# Shaping a nanobody against a DUF1934 protein

The target is a DUF1934 domain-containing protein from Negativicoccus succinicivorans: MKAVIITVNTLQRDENGQEESIELTTKGTYEKQGDVQILCYDESSLTGLTGTRTTLKLFPHSLVLMRDGKITQQQEFLPGTSQKSLYETPFGNVTLTMYTHELTHTLTNGEGEIELRYDVALEGVHANYNELIIRSREDGTN

The starting binder is a nanobody: QVQLQESGGGLVQAGGSLRLSCAASGSIFMFSIRGWYRQAPGKQREFVAISDAGMVKDAGSVKGRFTISRDNAKNTVYLQMNSLEPEDTAVYYCNVFLFFMIYWGQGTQVTVSA

Predicted complex (target, then binder):
């Protein structure tokens, strides 16, 4: 398990072309288990998910995002497919469907990036288009 | 931070109509898909209706009786409820999905008497 600095950039675009973006930089961990690379970090108030831990499992051709804490979610991103998840909150559950356009990555030994482009639907109705860029570098500070 | 406020609930006779409002405010002002859900006493929160910029979907139990409209200048989504039945009695909630987060309002009570 290696200490890393993780930067998460997300861009969200609705059907009218309106865009919003957010950037989060945080400390996290990296580890590799076989062919699976794992990034883990805590969410913050910038995302509204304080008290939630996010785990990203990067497989050679897919990405699994898991959240546990304030919300519970497990979402697979597999290019060219739609994958459903249940977004569980204390106030109610919402069915999400993610259609993955593209997943590319250059992550090696905790350094590099993951790029993901996908569409989100809620309850079967298209909501927005998303781009997610995750960058990781070794935390050389002590 | 996104904040949601529902309003327009109240008491109405069966066959009547109500219009609910869901106003959004905060540091993010983009158009967002807004869903309507409801929770009757002793039941789980259930989906009612959802709209994006050009599509509306409703639950089978309310099919054809509810419509959604939007005032973009006020960042407000409306739920027009027609032909109300006693079974529509519930607390109605709106939500929005942004940046992997579902934001919920506080709810507004709708009571339909026989």

The site consists mostly of target strands and their connecting loops. It offers greasy side chains such as V94, L122 and V125, aromatic Y87 and F91, and acidic E15, E20 and E123. The nanobody meets it with its framework and all three binding loops, CDR1 to CDR3.

Every structure here is a prediction, and every verdict on binding is drawn from those models without any measurement. Residues are numbered sequentially along each chain, not by an antibody scheme. Replacements are always in the binder, and each round is made from, and compared with, the best design so far.

## The binding loops along the target's strands

What happens when round 1 makes F31P in CDR1 and Y103L in CDR3? Predicted binding is sharply reduced. The binder's F31 lay against the target's N16, while Y103 only grazed the target's T47 and G48. The variant cannot be placed reliably, so its new contacts are unknown. Proline restricts the backbone and may distort CDR1, but two aromatic rings disappear together and either loss could matter.

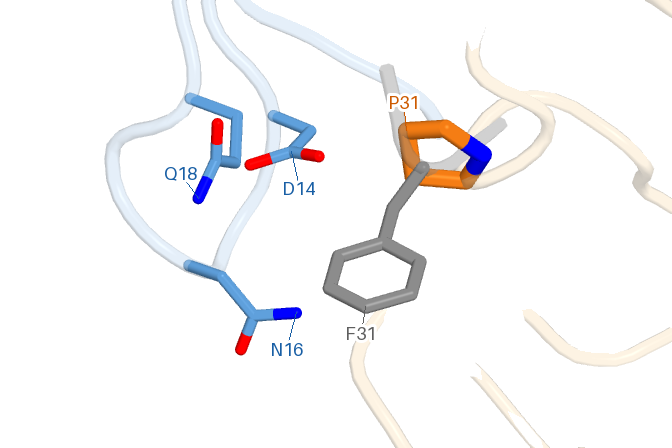
F31P, laid over the earlier design's pose near target D14, N16 and Q18, with the old side chain gray, the new one orange and target residues blue. Throughout, dashed lines are the polar contacts of just the one model drawn; some don't hold up in repeat predictions, and the text doesn't count them.

How does round 2 fare with I50M in CDR2 and F100W in CDR3? It scores below the starting design in predicted binding. The binder's I50 rested on the target's L122 and V125, and F100 on the target's R67 and Y118. Both replacements stay hydrophobic, yet no dependable pose emerges. Shape may matter here, since methionine is more flexible than isoleucine and tryptophan is bulkier than phenylalanine.

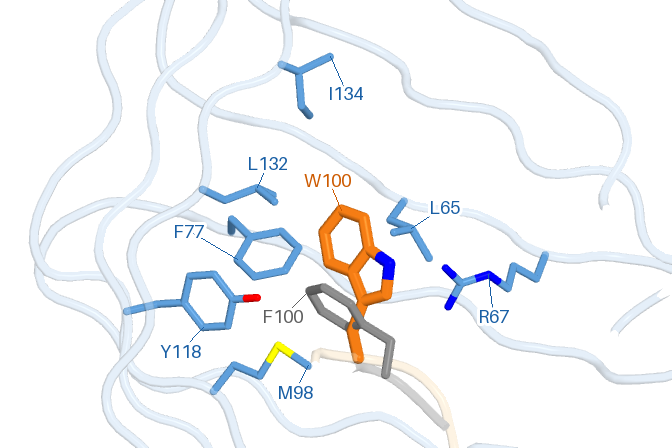
F100W among target residues including R67, F77 and Y118.

Round 3 pairs D52K in CDR2 with F99N in CDR3: what follows? The pair is predicted to weaken binding. The binder's D52 touched the target's V125 and sat near the like-charged E15, so lysine looks sensible on paper. F99 spread across the target's T10, Q12, E20, S21 and I22, a surface that asparagine is too small to cover. The variant's placement is uncertain, and neither replacement can be singled out.

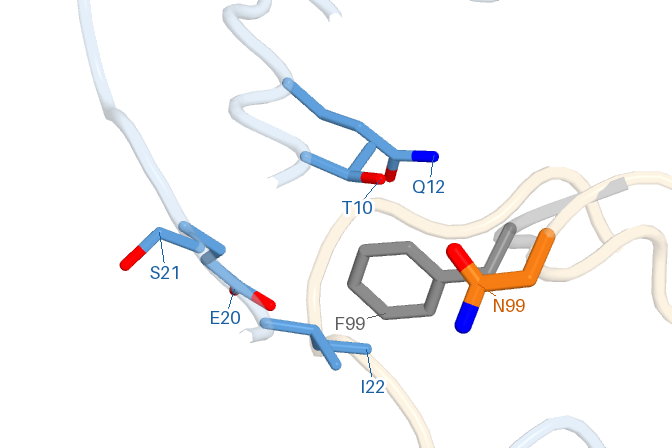
F99N beside target T10, Q12, E20, S21 and I22.

What do F29K in CDR1 and M101F in CDR3 bring in round 4? Predicted binding is essentially unchanged. Binder position 29 goes from brushing the target's E20 to a backbone hydrogen bond with it. At 101, methionine touched the target's L49, and the phenylalanine ring also reaches E43, T47 and R67. A longer list of contacts does not guarantee a better design, and the starting sequence stays in place.

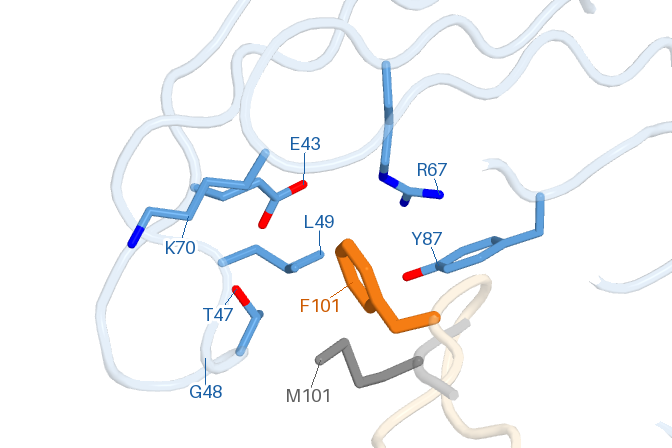
M101F with target E43, T47, L49 and R67.

## CDR3 and its neighbours around the target's Y87

Round 5 makes F99Q and I102L, both in CDR3: how does the model respond? Predicted binding is reduced. Besides giving up the ring at 99, the binder changes I102, which leaned on the target's Y87 and V94 and made a backbone hydrogen bond to Y87. Leucine branches farther from the backbone than isoleucine and might support that arrangement less well. With no trustworthy pose, this remains a guess.

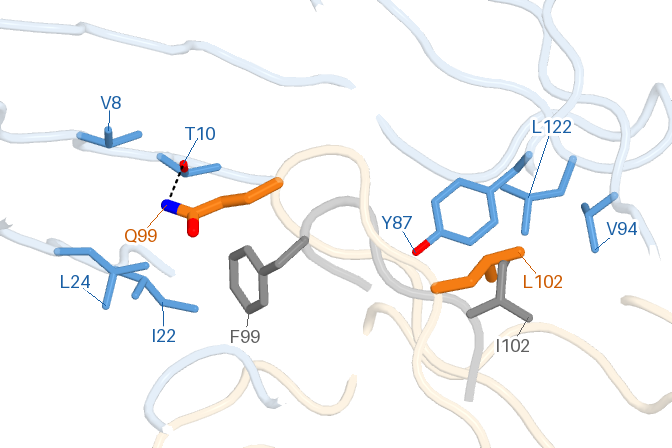
F99Q and I102L near target T10, I22, Y87 and V94.

Where do D52N and I102F leave the design in round 6? It scores about level with the start in predicted binding. Asparagine removes the like charge near the target's E15 and hydrogen-bonds to the backbone of the target's H126 and A127. The binder's F102 keeps Y87 and V94 and extends to the target's L96 and L122, but loses the backbone bond to Y87.

Elsewhere, the binder's F31 gains the target's E20, while W104 leaves the target's V94. Gains and losses may cancel, and the pair is not kept.

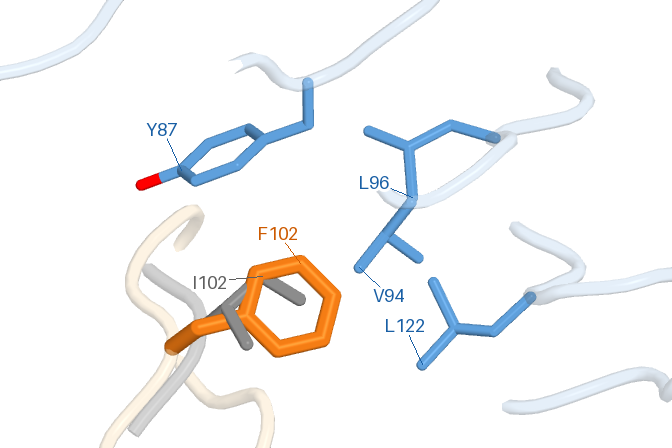
I102F with target Y87, V94, L96 and L122.

What comes of combining F99N and F100W in round 7? Predicted binding holds steady. The binder's N99 exchanges broad packing for a hydrogen bond to the target's T10. W100 settles against the target's L56, L65, F77 and L132 and hydrogen-bonds with R67 and Y118, though the backbone bond to Y87 is gone.

Each replacement appeared earlier in a pair predicted to weaken binding. That casts suspicion on their former partners, I50M and D52K, although these two CDR3 changes could also compensate for each other. The starting design remains the reference.

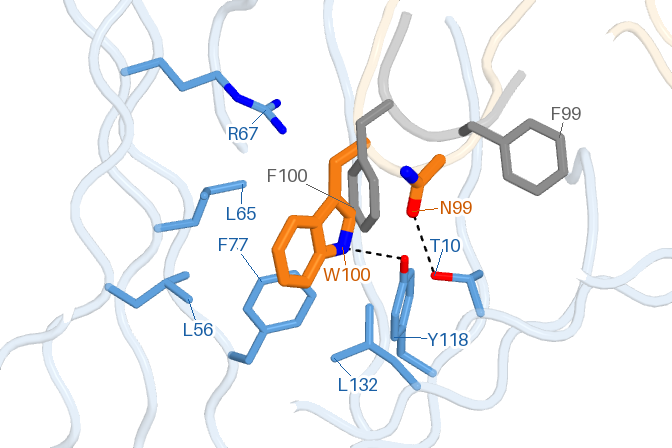
F99N and F100W with target T10, L56, L65, R67, F77, Y118 and L132.

What is the effect of D52Y with I102D in round 8? The variant falls below the start in predicted binding and finds no convincing pose. Tyrosine adds bulk where the binder's D52 met the target's V125. Aspartate puts a charge where I102 lay against the target's Y87 and V94. Shielding a charge from water without a partner is costly, which makes I102D a plausible, though unproven, cause.

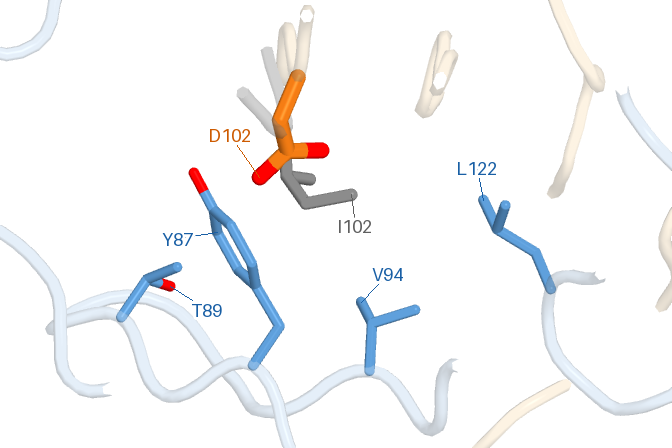
I102D, laid over the earlier design's pose near target Y87, T89, V94 and L122.

And M101F with I102V, in round 9? Predicted binding barely moves, so neither is carried forward. The binder's F101 again reaches beyond the target's L49 to E43, T47 and R67. Valine, branched like isoleucine but one carbon smaller, preserves both the packing on the target's Y87 and V94 and the backbone bond. The binder's Y103 gains the target's T47, while F100 loses the target's R67.

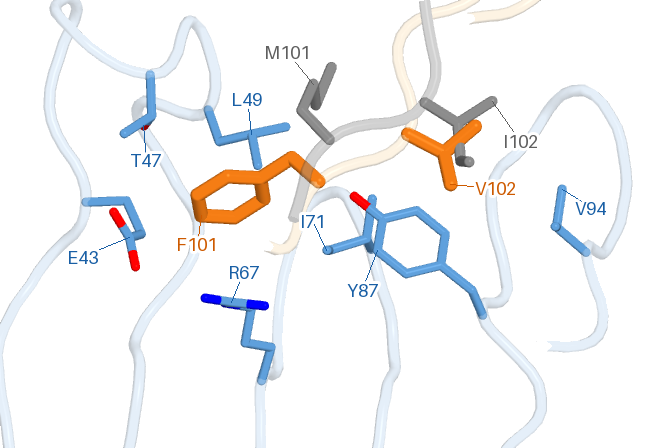
M101F and I102V with target E43, T47, L49, R67, Y87 and V94.

How does I102V behave alongside F99N in round 10? Predicted binding is again unchanged, and the start is retained. The binder's V102 keeps the isoleucine's contacts, while N99 trades the ring's packing for hydrogen bonds with the target's T10 and R67.

The binder's R34 takes over the target's A127 from I33, F97 gains a backbone bond to the target's Q12, and F100 leaves R67. Together with round 7, this suggests that binder position 99 need not be aromatic.

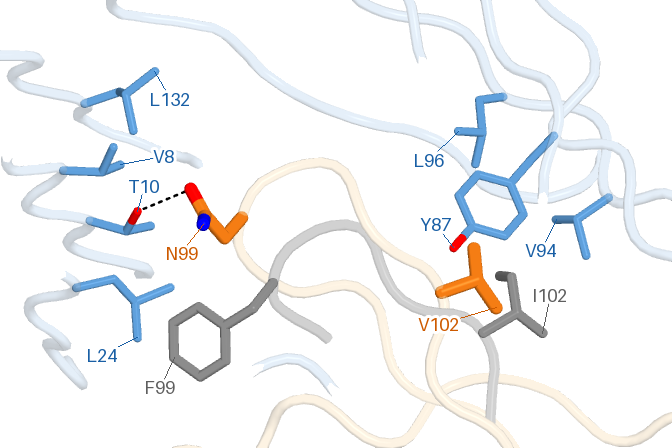
F99N and I102V near target T10, Y87 and V94.

## The target's E20 strand and L122 to A127 stretch

What changes with I33V in CDR1 and L98V in CDR3 in round 11? Predicted binding stays much the same. The shorter side chain at binder position 33 keeps the target's A127 but lets go of V125. Position 98 only skims the target's Q12 before and after, and the binder's Y103 picks up the target's T47. These trims appear tolerable, but are not adopted.

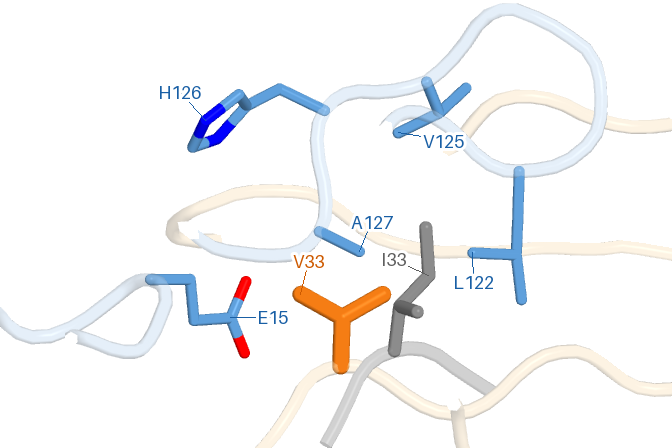
I33V beside target L122, V125 and A127.

Round 12 tries F99R with I102F: what does the model make of them? They are predicted to weaken binding, and the pose becomes unreliable. Arginine replaces the binder's ring near the target's E20 and I22, while a new ring replaces the isoleucine on the target's Y87 and V94. I102F was tolerated in round 6, so arginine or the combination may be responsible. A nearby acid does not ensure that a positive side chain will fit.

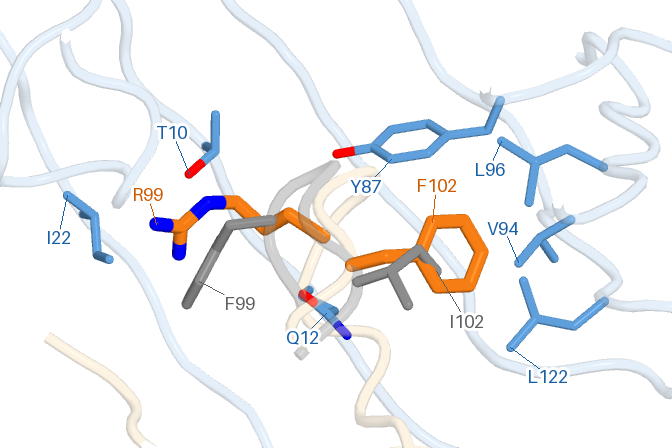
F99R and I102F near target T10, Q12, I22, Y87 and V94.

How do F31Y and I33P, both in CDR1, turn out in round 13? Predicted binding drops. Tyrosine adds just a hydroxyl to the ring that touched the target's N16. Proline removes the isoleucine lying on the target's V125 and A127, along with a backbone hydrogen-bond donor. Proline seems the likelier cause, but the changes come together and the pose is too uncertain to confirm it.

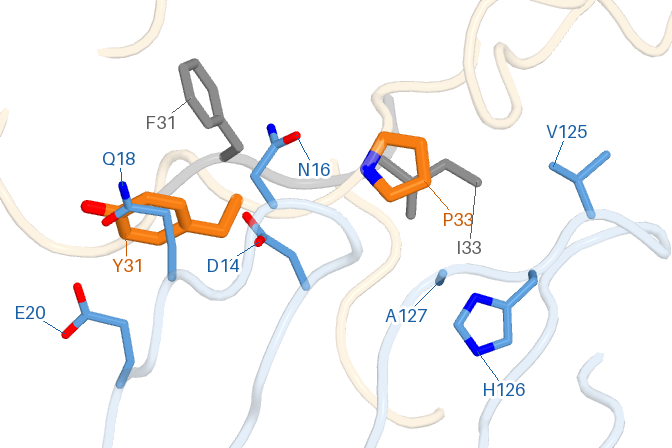
F31Y and I33P, laid over the earlier design's pose near target N16, V125 and A127.

What about K57N in CDR2 with F99K in round 14? Predicted binding is greatly improved, and this variant becomes the best design so far. The binder's N57 keeps the hydrogen bond to the backbone of the target's E123 while giving up V125. K99 forms a salt bridge with the target's E20, makes a backbone hydrogen bond to Q12 and still lies against I22.

Lysine's slender chain and charged tip plausibly suit this mixed greasy and acidic spot, though the arginine variant warns against crediting charge alone. Nearby, the binder's F100 swaps the target's R67 for T10 and T47, and F97 swaps the target's L96 and V120 for A127. The gain belongs to the pair, since neither replacement is tested separately.

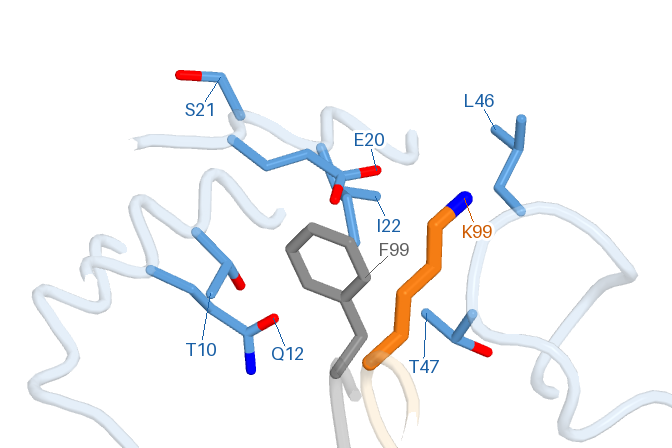
F99K with target T10, Q12, E20 and I22.

With N57 and K99 in place, what do V56T in CDR2 and I102V do in round 15? Predicted binding is improved, and both are kept. Binder position 56 scarcely meets the target's V125 as either valine or threonine. V102 stays on the target's Y87 and V94 and restores the backbone bond to Y87, which I102 lacks in the round 14 design. The binder's D52 loses the target's V125, and F97 loses A127.

The restored bond may help. However, I102V brought no predicted gain in rounds 9 and 10, so the new background or T56 could matter too.

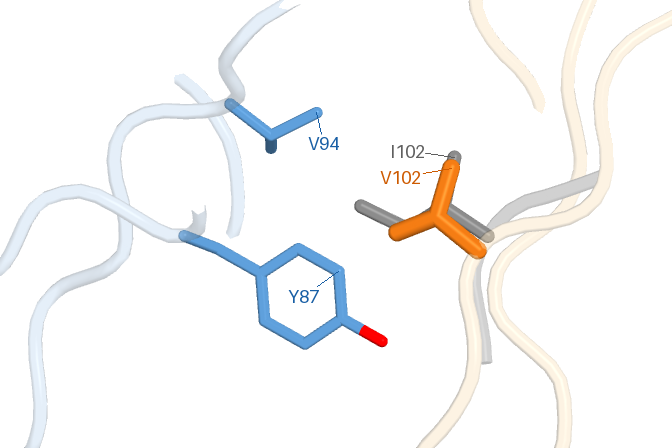
I102V against target Y87 and V94.

## The interface as a whole

The best design overall carries V56T, K57N, F99K and I102V: QVQLQESGGGLVQAGGSLRLSCAASGSIFMFSIRGWYRQAPGKQREFVAISDAGMTNDAGSVKGRFTISRDNAKNTVYLQMNSLEPEDTAVYYCNVFLKFMVYWGQGTQVTVSA

It scores far above the start in predicted binding, although its modelled interface is only moderately confident.

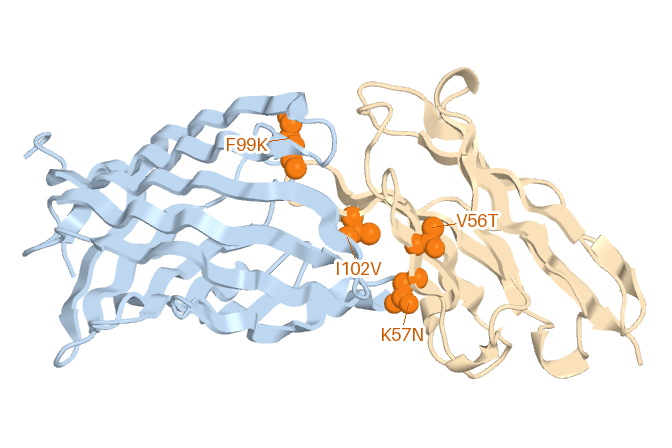
The whole final complex, with the target pale blue, the binder pale orange and side chains that differ from the start as orange spheres.

The predictions favor a CDR3 that combines backbone hydrogen bonds with hydrophobic packing. Lysine at binder position 99, paired with asparagine at 57, is the preferred choice. In the final model K99 keeps the target's Q12 and I22, but the salt bridge to E20 is absent, so it should not be treated as essential. The binder's F100 and a compact, branched V102 make backbone bonds to the target's Y87, with V102 also covering V94 and M101 lying on L49, K70 and I71.

Around that core, the models favor keeping greasy side chains at binder positions 33, 50 and 97 against the target's L122 and its neighbours. The binder's Y37 and N57 supply hydrogen bonds to the target's E123, while R45 and W104 hold the target's F91 region.

The predictions argue against proline in CDR1, aspartate or leucine at 102, lysine or tyrosine at 52, methionine at 50, leucine at 103, and glutamine or arginine at 99. Each of these appears only in a pair, so they are cautions and not firm rules. Larger rings at 100 to 102 add contacts without any predicted benefit in the combinations tried.